# Fitting a three-helix minibinder to a MarR-family regulator

The target is a MarR family winged helix-turn-helix transcriptional regulator from Roseobacteraceae, a member of a well-known group of DNA-binding proteins. The binder is a 65-residue minibinder. A model computed both the structures and the binding effects; nothing here was measured.

Target sequence: MSEVPDHIGVDLWRSFRAFEARMYDRLAQAGFDDVTVADSEVLVQIGPQGKTMVALAQGRGVSKQAVQGQVASLVRRGYLEVAPDAQDRRARRVTHSARGREMVAALASIKSDMQAELTQTVGAQGLQQLREALAQLRDALRQT

Starting binder sequence: MRDLTPEEEEAINEVRRRARRQGLDYLAAFLLIDVYLALYMGDDAGMEVLDDLAEFLDRNERRRR

In the starting model, the binder's first two helices did most of the work. On helix 1, Glu9 paired with the target's Lys51, Arg16 paired with the target's Glu41, and Arg17 hydrogen-bonded to the backbone of the target's Gln58. On helix 2, Phe30 rested on the target's Phe16 and Glu20, while Leu37 lay in a greasy patch around the target's Val44, Leu107 and Ala108. Nearby, Asp34 paired with the target's Lys111, and Tyr40 hydrogen-bonded to the backbone of the target's Val44. Each variant below was compared with the reference, meaning the best design up to that point.

## Variant 1: E9K

This edit was on helix 1, where Glu9 formed a salt bridge with the target's Lys51. It swapped a negative side chain for a positive one.

With E9K in place, the binder was predicted to bind the target much worse, so the reference stayed as it was. Lys9 now sat close to Lys51 with the same charge, and Arg17 lost its contacts with the target's Gln58 and Gly61. The likely reason is simple: an attraction had become a repulsion.

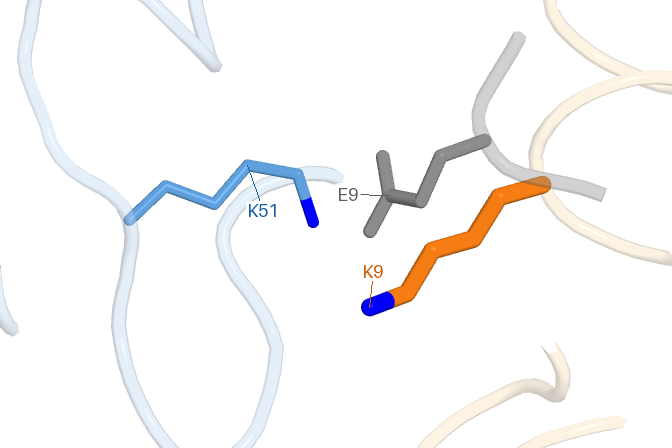
Close-up of E9K, with the old side chain in gray, the new one in orange and the target's Lys51 in blue. Here and below, any dashes link polar atoms that lie close in one sampled model; a bond that most other predictions lack is treated as absent in the text.

## Variant 2: F30A

Phe30 is on helix 2, where its ring lay against the target's Phe16 and Glu20. The edit cut that ring back to a single methyl group.

The F30A variant was dropped, with binding predicted to be much worse. Ala30 kept only marginal contact with Phe16, Glu20 and Val37, and the binder's Arg17 and Arg20 also lost contacts. Presumably the small side chain left unfilled the space the aromatic ring had occupied.

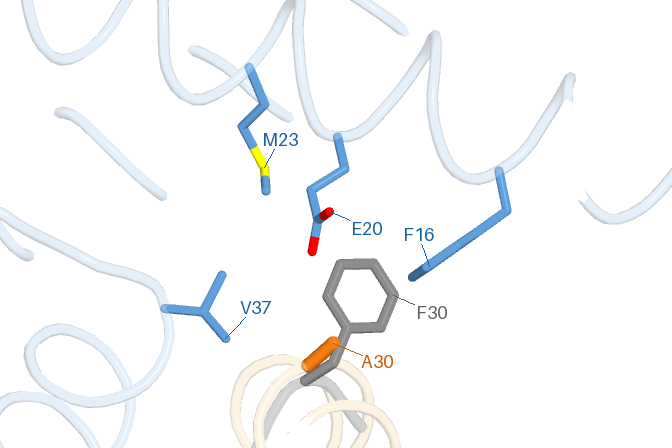
Close-up of F30A, with the target's Phe16, Glu20, Met23 and Val37.

## Variant 3: L32Y

Leu32, also on helix 2, touched the target's Glu41. The edit put a larger, aromatic side chain in its place.

In the L32Y variant, the binder's predicted hold on the target was much weaker, and the reference stood. Tyr32 still touched Glu41, but the neighboring Ala29 lost its contact with the target's Val37. Perhaps the bulkier side chain crowded this stretch, though the contacts alone don't settle it.

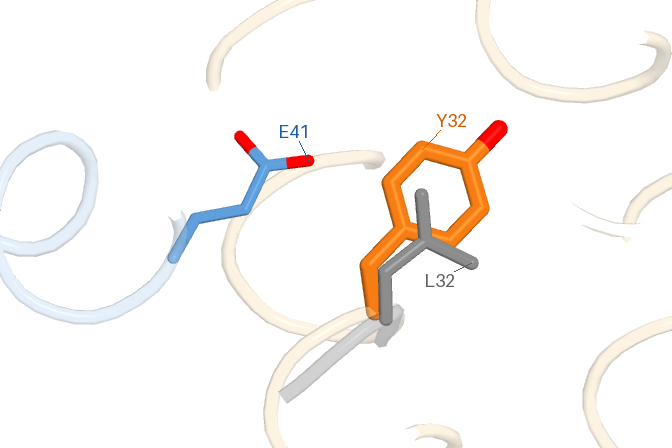
Close-up of L32Y, with the target's Glu41.

## Variant 4: R17T

On helix 1, Arg17 hydrogen-bonded to the backbone of the target's Gln58 and rested on Gly61. Threonine is shorter and carries no charge.

With R17T in place, the binder was predicted to bind the target worse, and the reference was kept. Thr17 made only slight contact with Gly61. Arg20 picked up a hydrogen bond to the backbone of the target's Arg60, but it also came close to that residue's like charge. The likely cost was reach, since threonine is too short to replace what arginine had been doing.

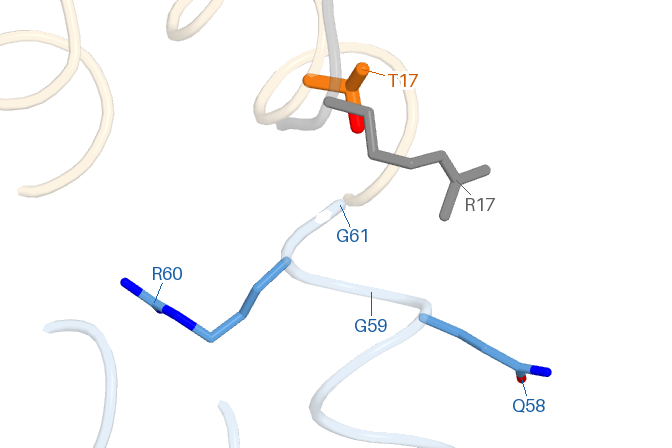
Close-up of R17T, with the target's Gln58, Gly59, Arg60 and Gly61.

## Variant 5: D52N

Asp52 is on helix 3 and had no steady contact with the target in the reference. The edit removed its negative charge while barely changing its size.

The D52N variant was dropped, as its binding was predicted to be worse. Asn52 had no steady contact either, and Phe30 even gained one with the target's Val37. The contacts don't explain the loss. One possibility is that a negative charge helped from a distance, facing a target surface that includes Arg142.

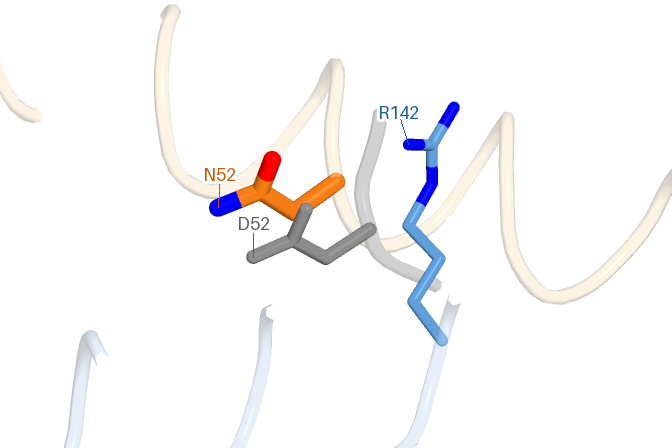
Close-up of D52N, with the target's Arg142.

## Variant 6: Y36R

Tyr36 on helix 2 lay against the target's Val44 and Gln45. Here a long, positively charged side chain replaced an aromatic one.

In the Y36R variant, the binder's hold on the target was predicted to be stronger, and this became the new reference. Arg36 kept the contacts with Val44 and Gln45, although it also sat near the like charge of Lys51. Asp3 gained a contact with Pro48 and Tyr40 gained one with Val44, while Arg16, Ala29 and Ile33 each lost one. This mixed tally doesn't clearly account for the gain.

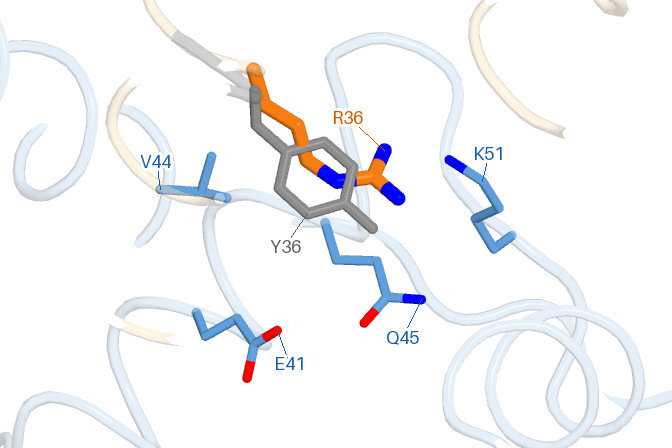
Close-up of Y36R, with the target's Glu41, Val44, Gln45 and Lys51.

## Variant 7: E9K and L37F

Two edits were made together on the Y36R reference. Glu9 paired with the target's Lys51, and Leu37 on helix 2 touched Val44, Leu107 and Lys111. E9K reversed a charge, and L37F exchanged a branched aliphatic side chain for an aromatic ring.

With both edits in place, the binder was predicted to bind the target much worse, so Y36R remained the reference. Lys9 again faced Lys51 with like charge. Phe37 touched more of the target than Leu37 had, adding Val104 and Ala108. The charge clash probably hurt, as it seemed to for E9K alone, but this pair can't show what L37F contributed.

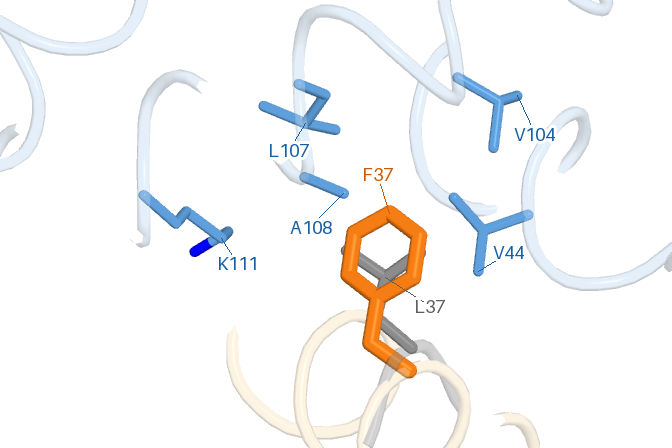
Close-up of L37F in the double variant, with the target's Val44, Val104, Leu107, Ala108 and Lys111.

## Variant 8: A29M and L32N

Both edits were on helix 2, facing the target's Glu41. Ala29 touched it, and Leu32 made only glancing contact. A29M brought in a longer greasy side chain, and L32N a polar one.

The A29M and L32N variant was a keeper, predicted to bind the target better, and it became the new reference. Met29 reached Val37 and Ala38 as well as Glu41, while Asn32 hydrogen-bonded to Glu41 and Gln45. Asn13 also gained a hydrogen bond to Gln45, though Arg17 lost its contacts. Greater greasy reach and better-matched polarity may both have helped, but the edits were not separated.

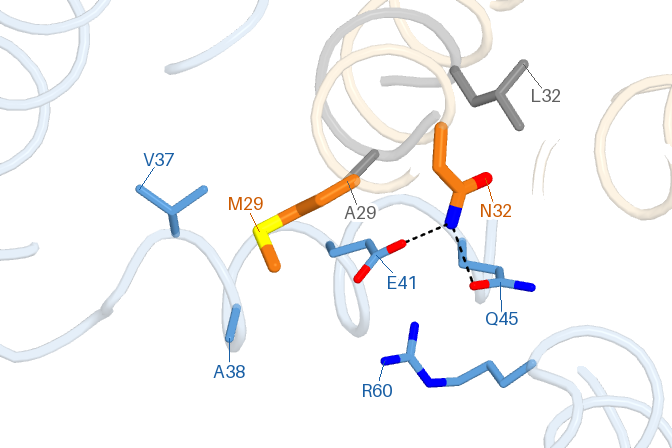
Close-up of A29M and L32N, with the target's Val37, Ala38, Glu41, Gln45 and Arg60.

## Variant 9: F30Y and L37F

In the new reference, Phe30 rested on the target's Phe16, and Leu37 on Val44 and Leu107. F30Y added a hydroxyl to the ring, and L37F was paired with it.

In this variant, the binder's predicted hold on the target was much weaker, and the reference stayed. Both new side chains touched more target residues than the old ones. However, Tyr26 lost its hydrogen bond to Glu20, and Met1 lost its contact with Val104. Those losses may have mattered, but the pair leaves the blame undivided.

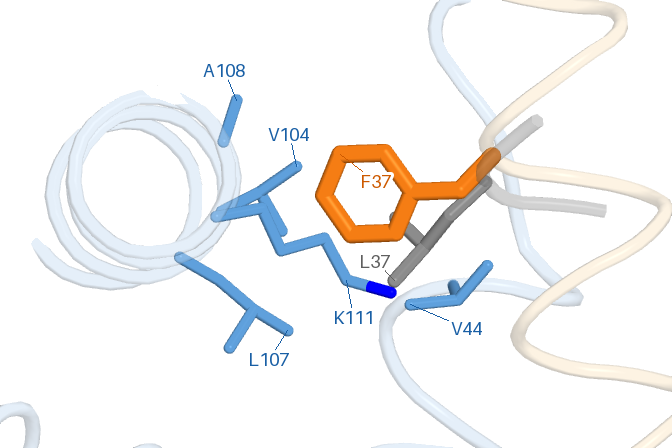
Close-up of L37F in the double variant, with the target's Val44, Val104, Leu107, Ala108 and Lys111.

## Variant 10: F30Y and L31M

F30Y came back, this time with L31M. Phe30 touched the target's Phe16, while Leu31 had no steady target contact.

With F30Y and L31M in place, the binder was predicted to bind the target about the same, and the reference was not replaced. Tyr30 touched Phe16, Glu20 and Val37, Met31 touched nothing steadily, and Tyr26 again lost its hydrogen bond to Glu20. Keeping an aromatic ring at position 30 probably preserved most of what Phe30 had offered.

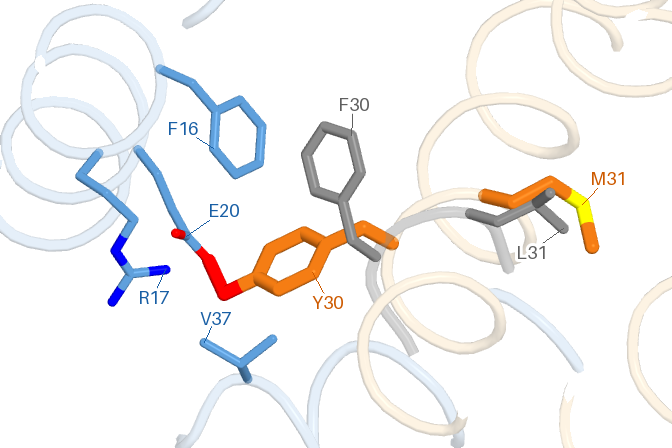
Close-up of F30Y and L31M, with the target's Phe16, Arg17, Glu20 and Val37.

## Variant 11: E9D and L37F

Glu9 both paired with the target's Lys51 and lay against it, while Leu37 touched Val44 and Leu107. E9D kept the negative charge on a shorter side chain, and L37F accompanied it.

The E9D and L37F variant was dropped, predicted to bind worse. Asp9 kept the salt bridge but lost the closer contact with Lys51, and Phe37 added Ala108. The shorter acid may have fitted less well, but its effect can't be separated from that of L37F.

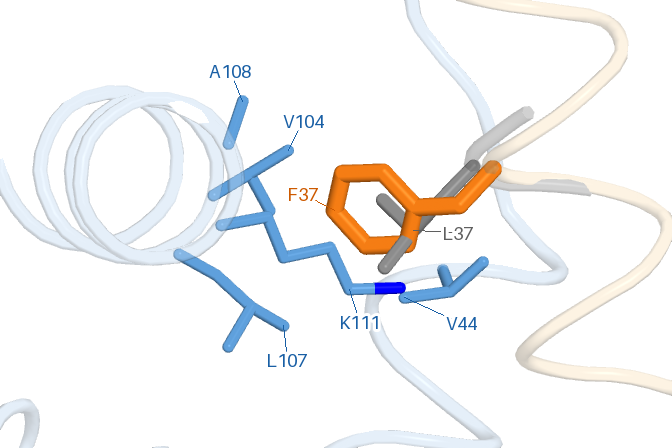
Close-up of L37F in the double variant, with the target's Val44, Val104, Leu107, Ala108 and Lys111.

## Variant 12: L37F

Now L37F stood alone. Leu37 touched the target's Val44 and Leu107.

In the L37F variant, the binder's hold on the target was predicted to be weaker, and the reference stood. Phe37 touched Val44, Val104, Leu107 and Ala108, but Met1 lost Val104 and Met41 lost Ala108. The larger ring probably took over space its neighbors had been using.

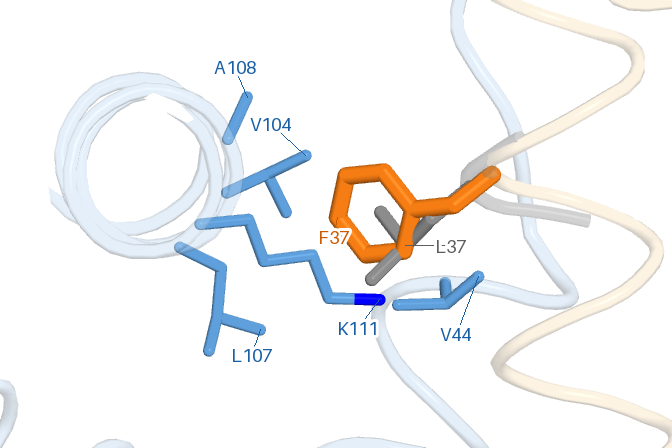
Close-up of L37F, with the target's Val44, Val104, Leu107, Ala108 and Lys111.

## Variant 13: R21E and V49A

Arg21 on helix 1 and Val49 on helix 3 had no steady contact with the target. R21E reversed a charge, and V49A trimmed a side chain.

With R21E and V49A in place, the binder was predicted to bind the target about the same, and the reference was kept. Neither new residue touched the target steadily, and contacts elsewhere shifted in both directions. Distance from the interface is the likely reason.

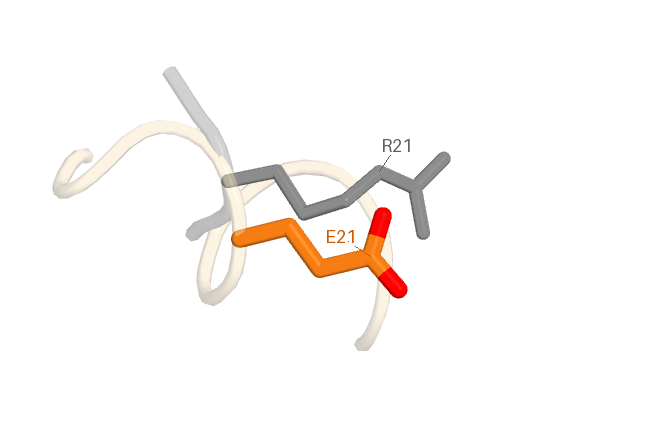
Close-up of R21E, with no target residue close enough to be drawn.

## Variant 14: I33V and L37F

Ile33 on helix 2 touched the target's Ser40 and Glu41, and Leu37 touched Val44 and Leu107. I33V made the first side chain slightly smaller, and L37F made the second aromatic.

The I33V and L37F variant was dropped, with binding predicted to be much worse. Val33 kept its contacts, and its backbone gained a hydrogen bond to Lys111. Phe37 again spread over more residues. The drop was larger than for L37F alone, which hints that the smaller Val33 also cost something, but I33V was never tested alone.

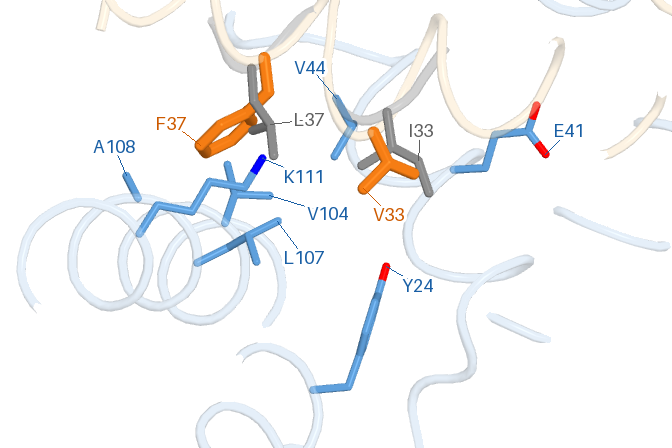
Close-up of I33V and L37F, with the target's Tyr24, Glu41, Val44, Val104, Leu107, Ala108 and Lys111.

## Variant 15: Y40F

Tyr40 on helix 2 hydrogen-bonded to the backbone of the target's Val44 and lay against Val44, Gly47 and Pro48. The edit removed only its hydroxyl.

In the Y40F variant, the binder's predicted hold on the target was weaker, and the reference stayed. Phe40 still touched Gly47 and Pro48, but its contacts with Val44 were gone. Without a hydroxyl, phenylalanine could not make that hydrogen bond, which probably explains the loss.

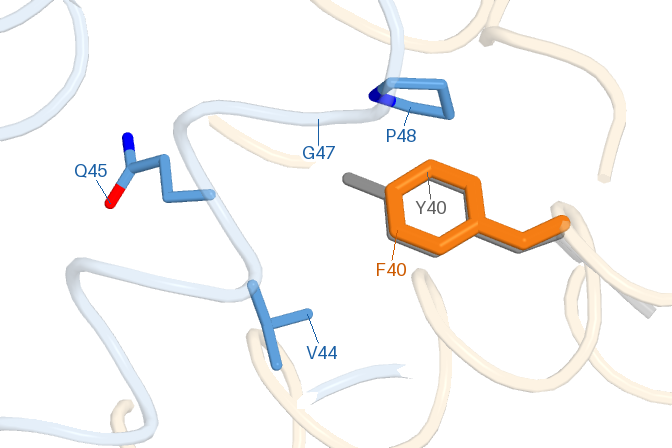
Close-up of Y40F, with the target's Val44, Gln45, Gly47 and Pro48.

## Variant 16: M29F

Met29 touched the target's Val37, Ala38 and Glu41. The edit put a rigid aromatic ring in place of a flexible chain.

With M29F in place, the binder was predicted to bind the target worse, and the reference was kept. Phe29 touched the same three residues, but Asn13 lost its hydrogen bond to Gln45. The stiffer ring may have suited this spot less well, though its own contacts don't show why.

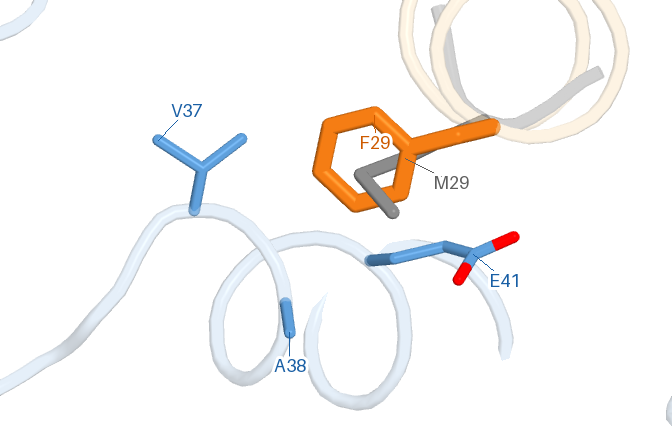
Close-up of M29F, with the target's Val37, Ala38 and Glu41.

## The final design

The overall best was the reference carrying Y36R, A29M and L32N. It was predicted to bind far better than the starting design.

Final binder sequence: MRDLTPEEEEAINEVRRRARRQGLDYLAMFLNIDVRLALYMGDDAGMEVLDDLAEFLDRNERRRR

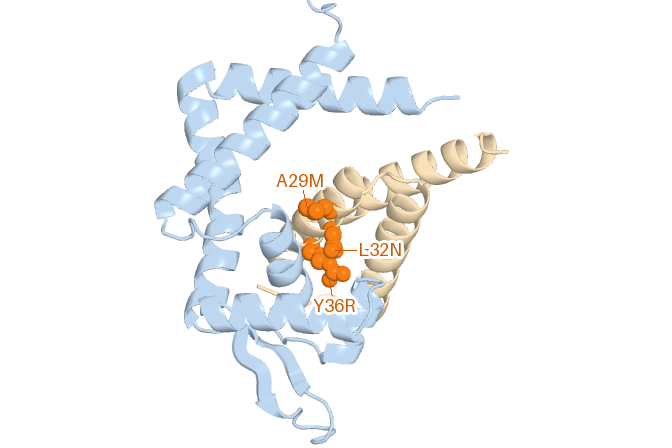
The whole final complex, with the target in pale blue, the binder in pale orange and the side chains that differ from the start as orange spheres.

## What this target wants from a binder

The predictions favored a negative side chain at position 9, facing the target's Lys51. Lysine there looked costly, while aspartate was tried only alongside L37F. They also favored an aromatic ring at position 30, near the target's Phe16: alanine did badly, and tyrosine held up when paired with L31M.

Around the target's Val44 and Leu107, leucine was preferred at position 37. Phenylalanine touched more residues there, yet was predicted to be worse, a reminder that more contact is not always better contact. Position 40 called for tyrosine, whose hydroxyl allowed a hydrogen bond to the backbone of Val44.

Near the target's Glu41, the favored combination was a flexible, greasy methionine at 29 and a small, polar asparagine at 32, though their shares remain unknown. Bulky aromatics did poorly at both positions. Arginine suited position 36, for reasons the contacts leave open.

Arg17 was worth keeping in the starting design, although its contacts came and went later. Asp52 also seemed worth keeping: the final model paired it with the target's Arg142. Positions 21 and 49, away from the interface, appeared tolerant when changed together. Above all, the predictions advised against placing a positive charge opposite Lys51 at position 9, hollowing out position 30, or enlarging position 37.